# Tuning an antibody Fv against a putative pterin-4-alpha-carbinolamine dehydratase

A glutamate stands out at this site, sharing a helical face with lysines and sitting beside a patch of isoleucines. The target is a putative pterin-4-alpha-carbinolamine dehydratase from the Terrabacteria group. All structures and binding changes here are computed, and none has been checked by measurement.

Target: MAKLEESEILSALKEKIKGWEHTGDEIKKVYNFKDFNASIKFVNNLAGIAESMSHHPDIKIQYNKVTLNLSTHDEGGITSKDIKLAQKADEISS

Starting Fv: VH: EVQLQQSGAELVRAGSSVKMSCKASGYTFTDDDSNWVKQRPGQGLEWIGYIDTDSGETKYNEKFKGKTTLTVDKSSSTAYMQLRSLTSEDSAVYFCARSPPPLMEGTALYWGQGTTLTVSS VL: DISMTQGTSSLSARLGDRVTISCRASQDIGILLNWYQQKPDGTVSLLIYYTDKLHSGVPSRFSGSGSGTDYSLTISTLEQEDIATYFCQQVYGGTATFGGGTKLEIK

Folding the sequences together gives this model.
């Protein structure tokens, strides 16, 4: 899995993963839910996706907010796996 | 219109190998996943595995790991499944199916018509 | 491994009836549950993905519900074309296991 160019990341942020932002070597999104139970349900569904892909996000839970940070450590940046995981996270969050 | 066209029925001897194909048309063969599903006569559906059409990465149901090889040819929009060391237990209809993003691998959105394999002793 | 159980292998109902088909997972799979229809000619198609999301082009009489381990497919008003076998499928944790199927017939 090759590290993405800056232009490829920008294209993905506009076309595929709305609401994500590029920060350093990562992409990041904060999800807001109704309550803590909804946050936990989201994280549990996300766990199934992450295990399936063998690709795991950094997850921070602050009550009704879930922050995801994605990168591919072996490549030192963002790859298509990060974009795919972000797309799947968005799909289950709604 | 999206279509998955699978290769024709096969009659083969036990112990041999077979390779069947699944050609996609009506959309760009890009970063979706190509799934394969087995159905024995009168039985339910059994997931074999998938191949990422972009990277070539594969995942197999453990039951099929030594039996099955999945490959893709991007230029022809064709996915392939090879079964080897055939036995009568391999007689079945085999479906290909595609899972485009953002769907999970294994979620079969587009289905082929199936290829019937008959293994004779 | 995650097993999927459809407790009813065959179901008969009248045209116009409300029909519910059940599916149970051996563990919590969240929303990662799909439903498929296999017509008598062998044609398979996706009806519902992620528990309750209706696939494009599928009639609105189909709906899905459930969570955790228990899931249902509902046909609000049974039509002749709904004669088929219905399969649930989990896509949790990198595997994709189908239920045994429920054959729906019109009485």
């Amino acid at each position: 899995m090759a590290k993405l160019e800056e232009s490829e990341i920008l294209s993905a942020l506009k076309e595929k993963i709305k609401g994500w932002e590029h920060t350093g070597d990562e992409i990041k999104k904060v999800y807001n839910f109704k309550d803590f139970n909804a946050s936990i349900k989201f994280v549990n569904n996300l766990a199934g996706i992450a295990e399936s892909m063998s690709h795991h996000p950094d997850i921070k839970i602050q009550y009704n907010k879930v922050t995801l940070n994605l990168s591919t450590h072996d490549e030192g940046g963002i790859t298509s796996k990060d974009i795919k995981l972000a797309q799947k996270a968005d799909e289950i969050s709604s | 219109e999206v279509q998955l066209q699978q290769s024709g029925a096969e009659l083969v001897r036990a112990g041999s190998s077979v390779k069947m194909s699944c050609k996609a048309s009506g959309y760009t063969f890009t970063d979706d996943d190509s799934n394969w599903v087995k159905q024995r006569p009168g039985q339910g559906l059994e997931w074999i595995g998938y191949i990422d059409t972009d990277s070539g990465e594969t995942k197999y149901n453990e039951k099929f790991k030594g039996k099955t090889t999945l490959t893709v040819d991007k230029s022809s929009s064709t996915a392939y499944m090879q079964l080897r060391s055939l036995t009568s237990e391999d007689s079945a209809v085999y479906f290909c199916a595609r899972s485009p993003p953002p769907l999970m691998e294994g979620t079969a959105l587009y289905w082929g018509q199936g290829t019937t394999l008959t293994v004779s002793s | 491994d995650i097993s999927m159980t459809q407790g009813t292998s065959s179901l008969s109902a009248r045209l116009g009836d409300r029909v519910t088909i059940s599916c149970r997972a051996s563990q919590d799979i969240g929303i990662l549950l799909n439903w498929y229809q296999q017509k008598p000619d062998g044609t398979v198609s996706l009806l519902i993905y992620y528990t309750d999301k209706l696939h494009s082009g599928v009639p609105s009489r189909f709906s899905g519900s459930g969570s955790g381990t228990d899931y249902s497919l509902t046909i609000s008003t049974l039509e002749q074309e709904d004669i088929a076998t219905y399969f649930c499928q989990q896509v949790y944790g990198g595997t994709a296991t189908f239920g045994g199927g429920t054959k729906l017939e019109i009485k």

Numbering runs sequentially along each chain. Binder residues are marked heavy or light, and unmarked residues belong to the target.

At the start, that glutamate, E91, accepts a hydrogen bond from light Y49. Heavy D52 and heavy E105 form salt bridges with K84 and K88 respectively, while heavy M104 and light L32 cover I49.

## Round 1

Heavy D33->Y with light L32->F increases the binder's predicted affinity, and both carry forward. In CDR-H1, the aspartate has no stable partner, whereas the tyrosine hydrogen-bonds to K88. In CDR-L1, the phenylalanine keeps the leucine's contacts with G48 and I49 and adds N45. Heavy D54 also gains a salt bridge to K84. Greater reach plausibly helps, but neither substitution is tested alone.

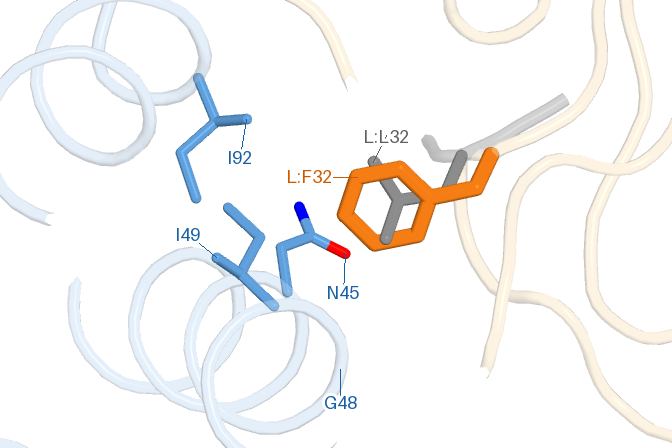
Light L32->F beside N45, G48, I49 and I92, with the old side chain gray, the new one orange and target residues blue. The close-ups each come from a single predicted structure, whose polar contacts are dashed; the description keeps to bonds found in a majority of the models.

## Round 2

In the variant with heavy P101->Q, light Y50->A and light G94->Y, predicted binding is far weaker than in the best design so far. Heavy 101 loses its backbone hydrogen bond to K88, light 94 loses its own to S52, and the small alanine no longer reaches I92. The Fv shifts, and its salt bridges to K84 disappear.

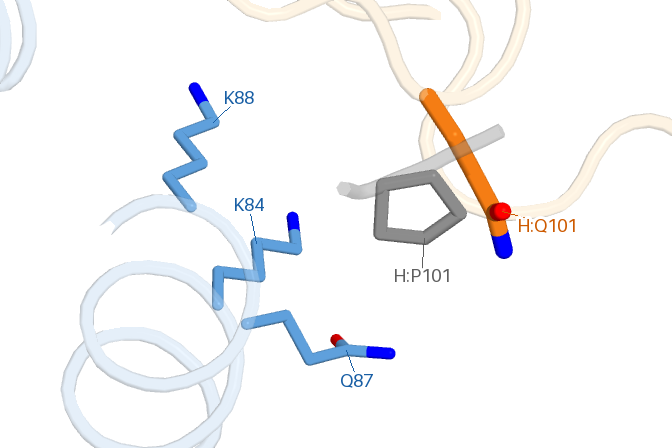
Heavy P101->Q with target K84, Q87 and K88.

## Round 3

The predicted consequence of heavy D54->Y, light I31->T and light Y49->V is greatly weakened binding. The old residues supply, respectively, a salt bridge to K84, packing against N45 and I92, and a hydrogen bond to E91. The variant cannot be placed reliably, so blaming lost charge or reach is only an inference.

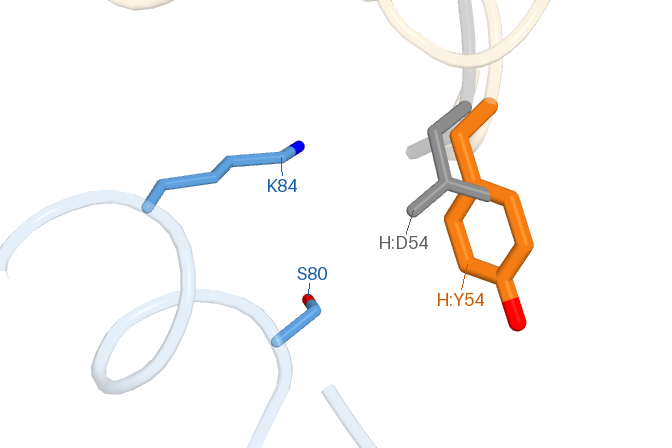
Heavy D54->Y near target S80 and K84, with the variant overlaid on the earlier pose.

## Round 4

After heavy L103->Y and light F32->L, predicted affinity is higher, making this the best design so far. In CDR-H3, the leucine rests against E91, while the tyrosine only grazes K88. The restored light L32 keeps just I49. These thinner contacts do not explain the gain. Rearrangement may: heavy Y33 moves its hydrogen bond from K88 to K84, heavy D31 meets K84, and heavy P102 regains E91.

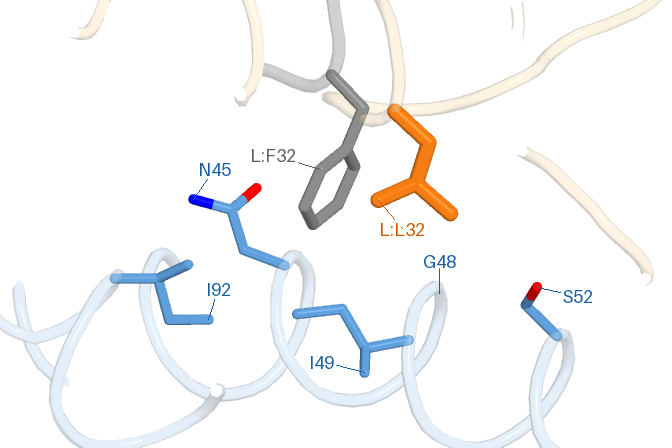
Light F32->L with target N45, G48, I49, S52 and I92.

## Round 5

For heavy Y103->F, light I31->S and light L32->M, the model gives severely impaired binding. No trustworthy placement emerges. Serine is probably too small and polar to replace isoleucine against N45 and I92, but the altered side chains near K88 and I49 could also contribute.

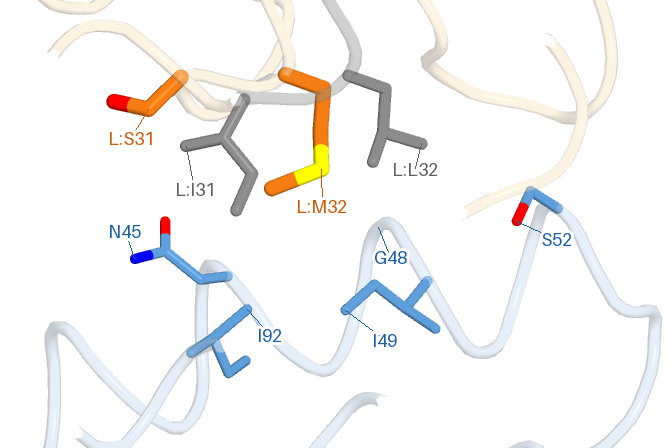
Light L32->M and light I31->S with target N45, G48, I49, S52 and I92.

## Round 6

Following heavy P102->S and heavy G106->A, predicted affinity is roughly maintained, and neither is kept. Serine lies against Q87 and E91 as proline does, suggesting that this CDR-H3 position does not need the ring. Heavy 106 has no lasting target contact in either form.

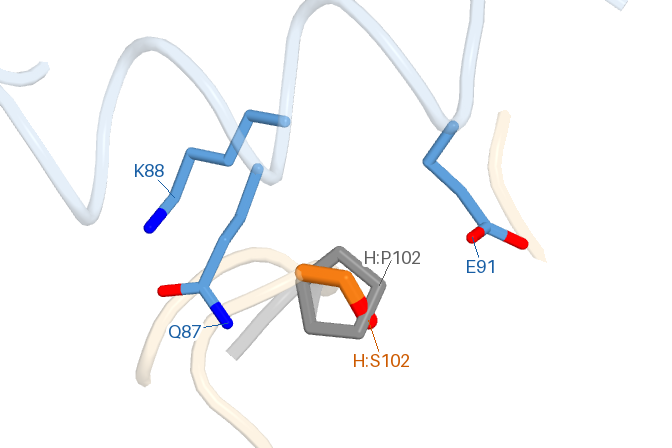
Heavy P102->S with target Q87, K88 and E91.

## Round 7

Pairing heavy P102->S with light G94->Q leaves predicted affinity about the same, so the round 4 design stays. The serine again preserves contact with Q87 and E91. In CDR-L3, the glycine only brushes S52 and the glutamine finds no steady partner, so little seems to be at stake there.

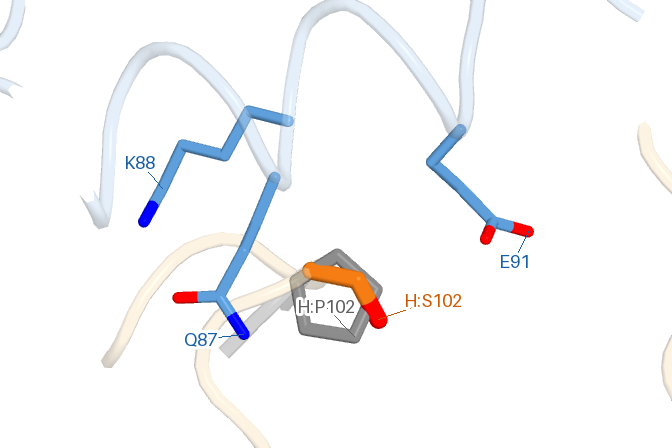
Heavy P102->S beside target Q87, K88 and E91.

## Round 8

With heavy Y103->S and light Y92->F, modelled binding is far weaker than in the best design so far. The heavy tyrosine skims K88, and the light one sits against S52. The variant sheds a ring at the former position and a hydroxyl at the latter, but without a dependable structure the cause remains open.

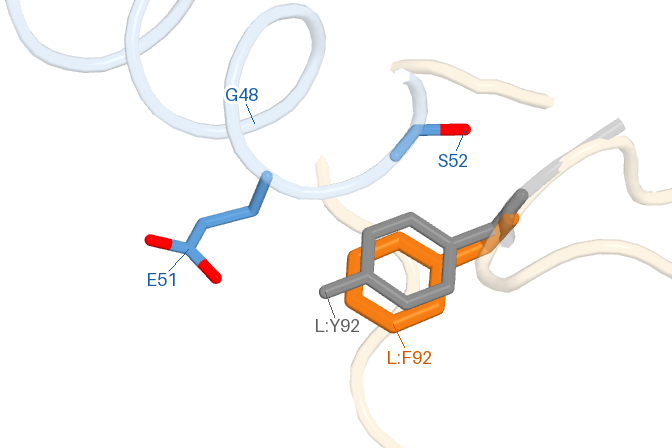
Light Y92->F near target G48, E51 and S52, superimposed on the earlier pose.

## Round 9

The expected consequence of light L32->F and light Y49->V is much weaker binding. The phenylalanine still covers I49, but valine at the framework position loses both the hydrogen bond and the packing with E91, and the Fv shifts. Since light F32 is part of the round 1 improvement, the missing tyrosine is the likelier cause.

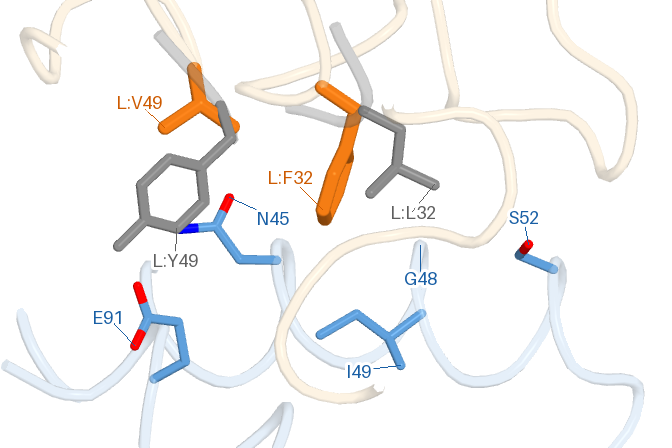
Light L32->F and light Y49->V with target N45, G48, I49, S52 and E91.

## Round 10

After light Y49->K, light K53->E and light G93->N, computed affinity is far lower. Beforehand, the tyrosine and lysine both hydrogen-bond to E91, the lysine to its backbone, and the glycine's backbone bonds to S52. The new arrangement is uncertain. A glutamate so near E91 may add repulsion to the loss of the ring.

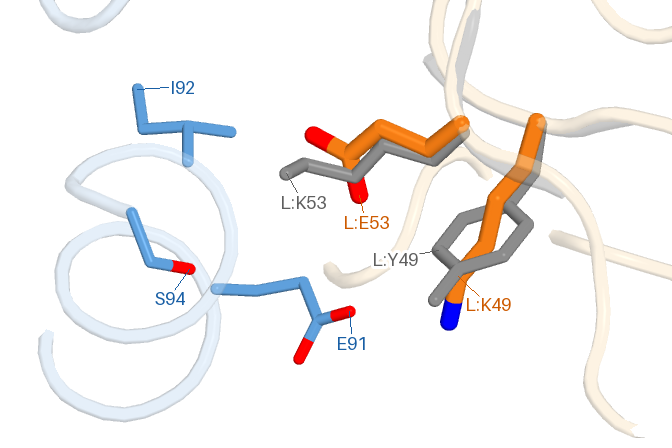
Light K53->E and light Y49->K near target E91, I92 and S94, overlaid on the earlier pose.

## Round 11

For heavy E105->D and light Y49->K, the prediction is sharply impaired binding. The shorter acid keeps its salt bridge to K88, although heavy M104 slips off that residue. The new lysine hardly reaches E91. Apparently an opposite charge cannot stand in for a tyrosine that both packs and hydrogen-bonds, though the aspartate may share the blame.

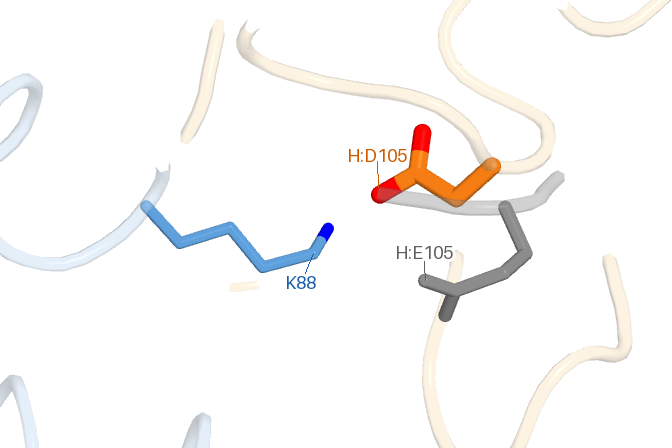
Heavy E105->D with target K88.

## Round 12

Following light Y50->T and light Y92->A, predicted affinity decreases relative to the best design so far. Light Y50 in CDR-L2 spans I49, E91 and I92, while threonine merely grazes I92. Alanine likewise keeps only a trace of the contact with S52. Small side chains probably leave too much of this surface uncovered.

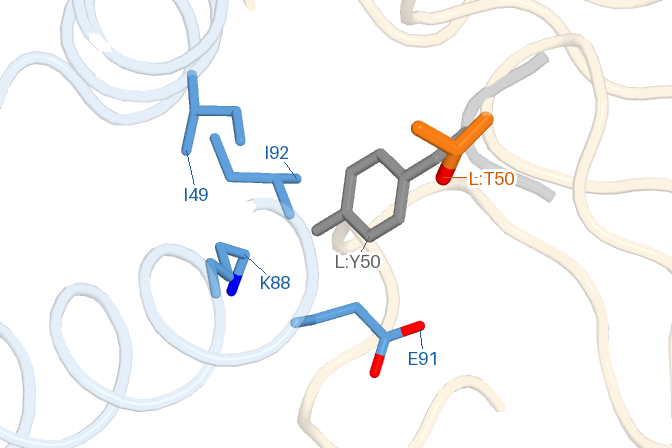
Light Y50->T with target I49, K88, E91 and I92.

## Round 13

Together, heavy P102->N, light L32->P and light G93->E decrease predicted affinity. Locally they look productive: asparagine adds a hydrogen bond to E91, proline touches G48 as well as I49, and glutamate bonds to S54 while its backbone holds S52. However, light K53 lets go of E91 and heavy D31 leaves K84. Those losses, or loop strain from proline, may outweigh the additions.

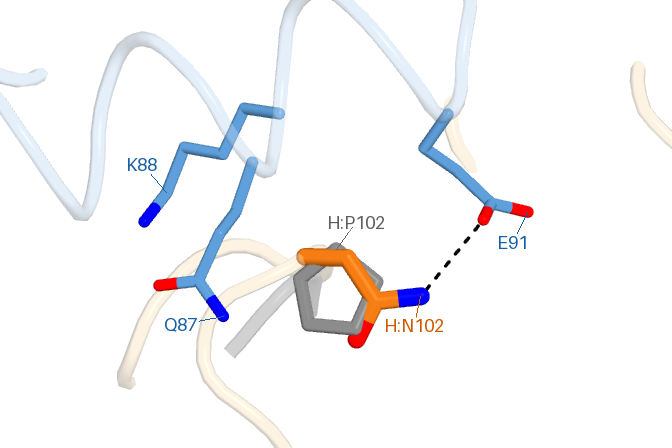
Heavy P102->N with target Q87, K88 and E91.

## Round 14

In the variant with heavy F29->L, heavy P102->S and heavy Y103->L, predicted binding is stronger, and all three carry forward. Heavy 29 has no stable target contact before or after, the serine retains Q87 and E91, and the leucine brushes E91 as well as K88. Heavy Y33 gains packing against K84 and heavy P101 a backbone hydrogen bond to K88. Both gains also appear in the neutral rounds 6 and 7, so they do not by themselves explain the improvement.

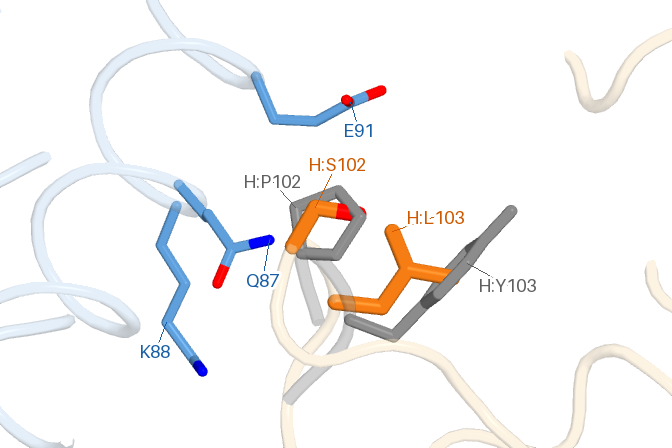
Heavy P102->S and heavy Y103->L with target Q87, K88 and E91.

## Round 15

The computed consequence of heavy D52->L, light I31->V and light G94->Q is weakened binding. The light positions keep their contact with N45 and faint touch on S52. In CDR-H2, leucine lies against K84 but cannot pair with its charge, and heavy Y33 loses K84 too. That disruption is the likely cost, even though heavy D31 switches its salt bridge from K16 to K84.

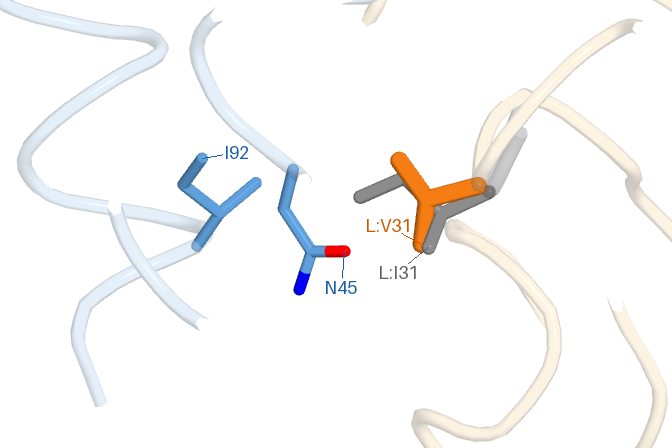
Light I31->V with target N45 and I92.

## Round 16

After heavy Y33->V and light G93->K, predicted affinity is about the same, and the round 14 design stays. Valine gives up the tyrosine's hold on K84. The lysine keeps the backbone hydrogen bond to S52 and adds packing against E51 and S52, so a gain may be offsetting a loss.

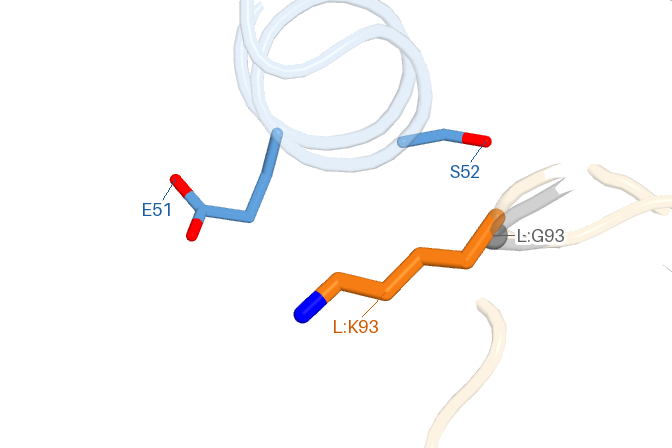
Light G93->K with target E51 and S52.

## Round 17

For heavy D52->Y, heavy L103->F and heavy E105->A, the model returns greatly impaired binding. Tyrosine replaces the K84 salt bridge with a hydrogen bond, and alanine abandons K88, only grazing S52. The Fv moves, and heavy 103 goes from glancing contacts to a backbone hydrogen bond with K88. Neutral partners appear to serve these lysines less well than acids do.

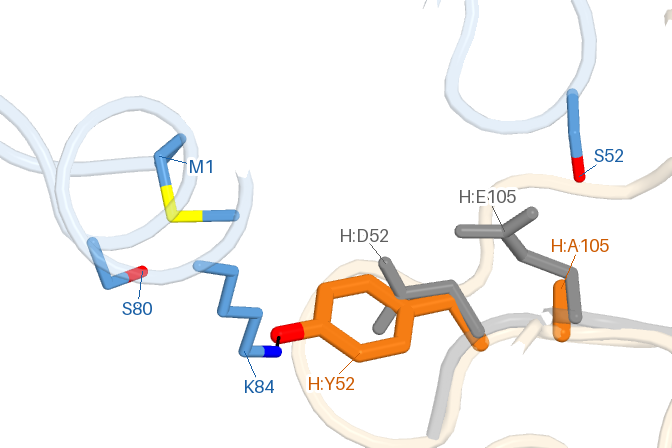
Heavy D52->Y and heavy E105->A near target M1, S52, S80 and K84, with the old binder overlaid on the new pose.

## What the predictions favor

The round 14 design is best overall, with a confidently modelled interface and far better predicted binding than the start. Its net substitutions are heavy F29->L, heavy D33->Y and heavy P102->S.

Final Fv: VH: EVQLQQSGAELVRAGSSVKMSCKASGYTLTDDYSNWVKQRPGQGLEWIGYIDTDSGETKYNEKFKGKTTLTVDKSSSTAYMQLRSLTSEDSAVYFCARSPPSLMEGTALYWGQGTTLTVSS VL: DISMTQGTSSLSARLGDRVTISCRASQDIGILLNWYQQKPDGTVSLLIYYTDKLHSGVPSRFSGSGSGTDYSLTISTLEQEDIATYFCQQVYGGTATFGGGTKLEIK

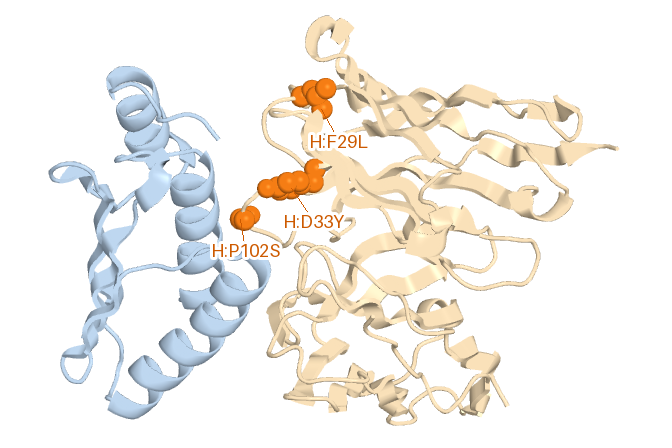
The final complex, with the target pale blue, the binder pale orange and side chains that differ from the start as orange spheres.

The predictions favor tyrosine at light 49, facing E91. Every variant with valine or lysine there fares far worse, although each carries other substitutions. They also favor acids at heavy 52 and heavy 105, opposite K84 and K88. Heavy Y33 supports K84, but its loss is tolerated alongside light G93->K.

Across N45, I49, I92 and S52, the preferred cover is hydrophobic or aromatic: light I31, light L32, light Y50 and light Y92, together with heavy M104, which is never varied. There is more freedom at heavy 102, which accepts proline or serine, and at light 93, which holds S52 through its backbone.

The predictions argue against shrinking the light-chain tyrosines, neutralizing the acids that pair with K84 and K88, or adding hydrogen bonds at the expense of established contacts.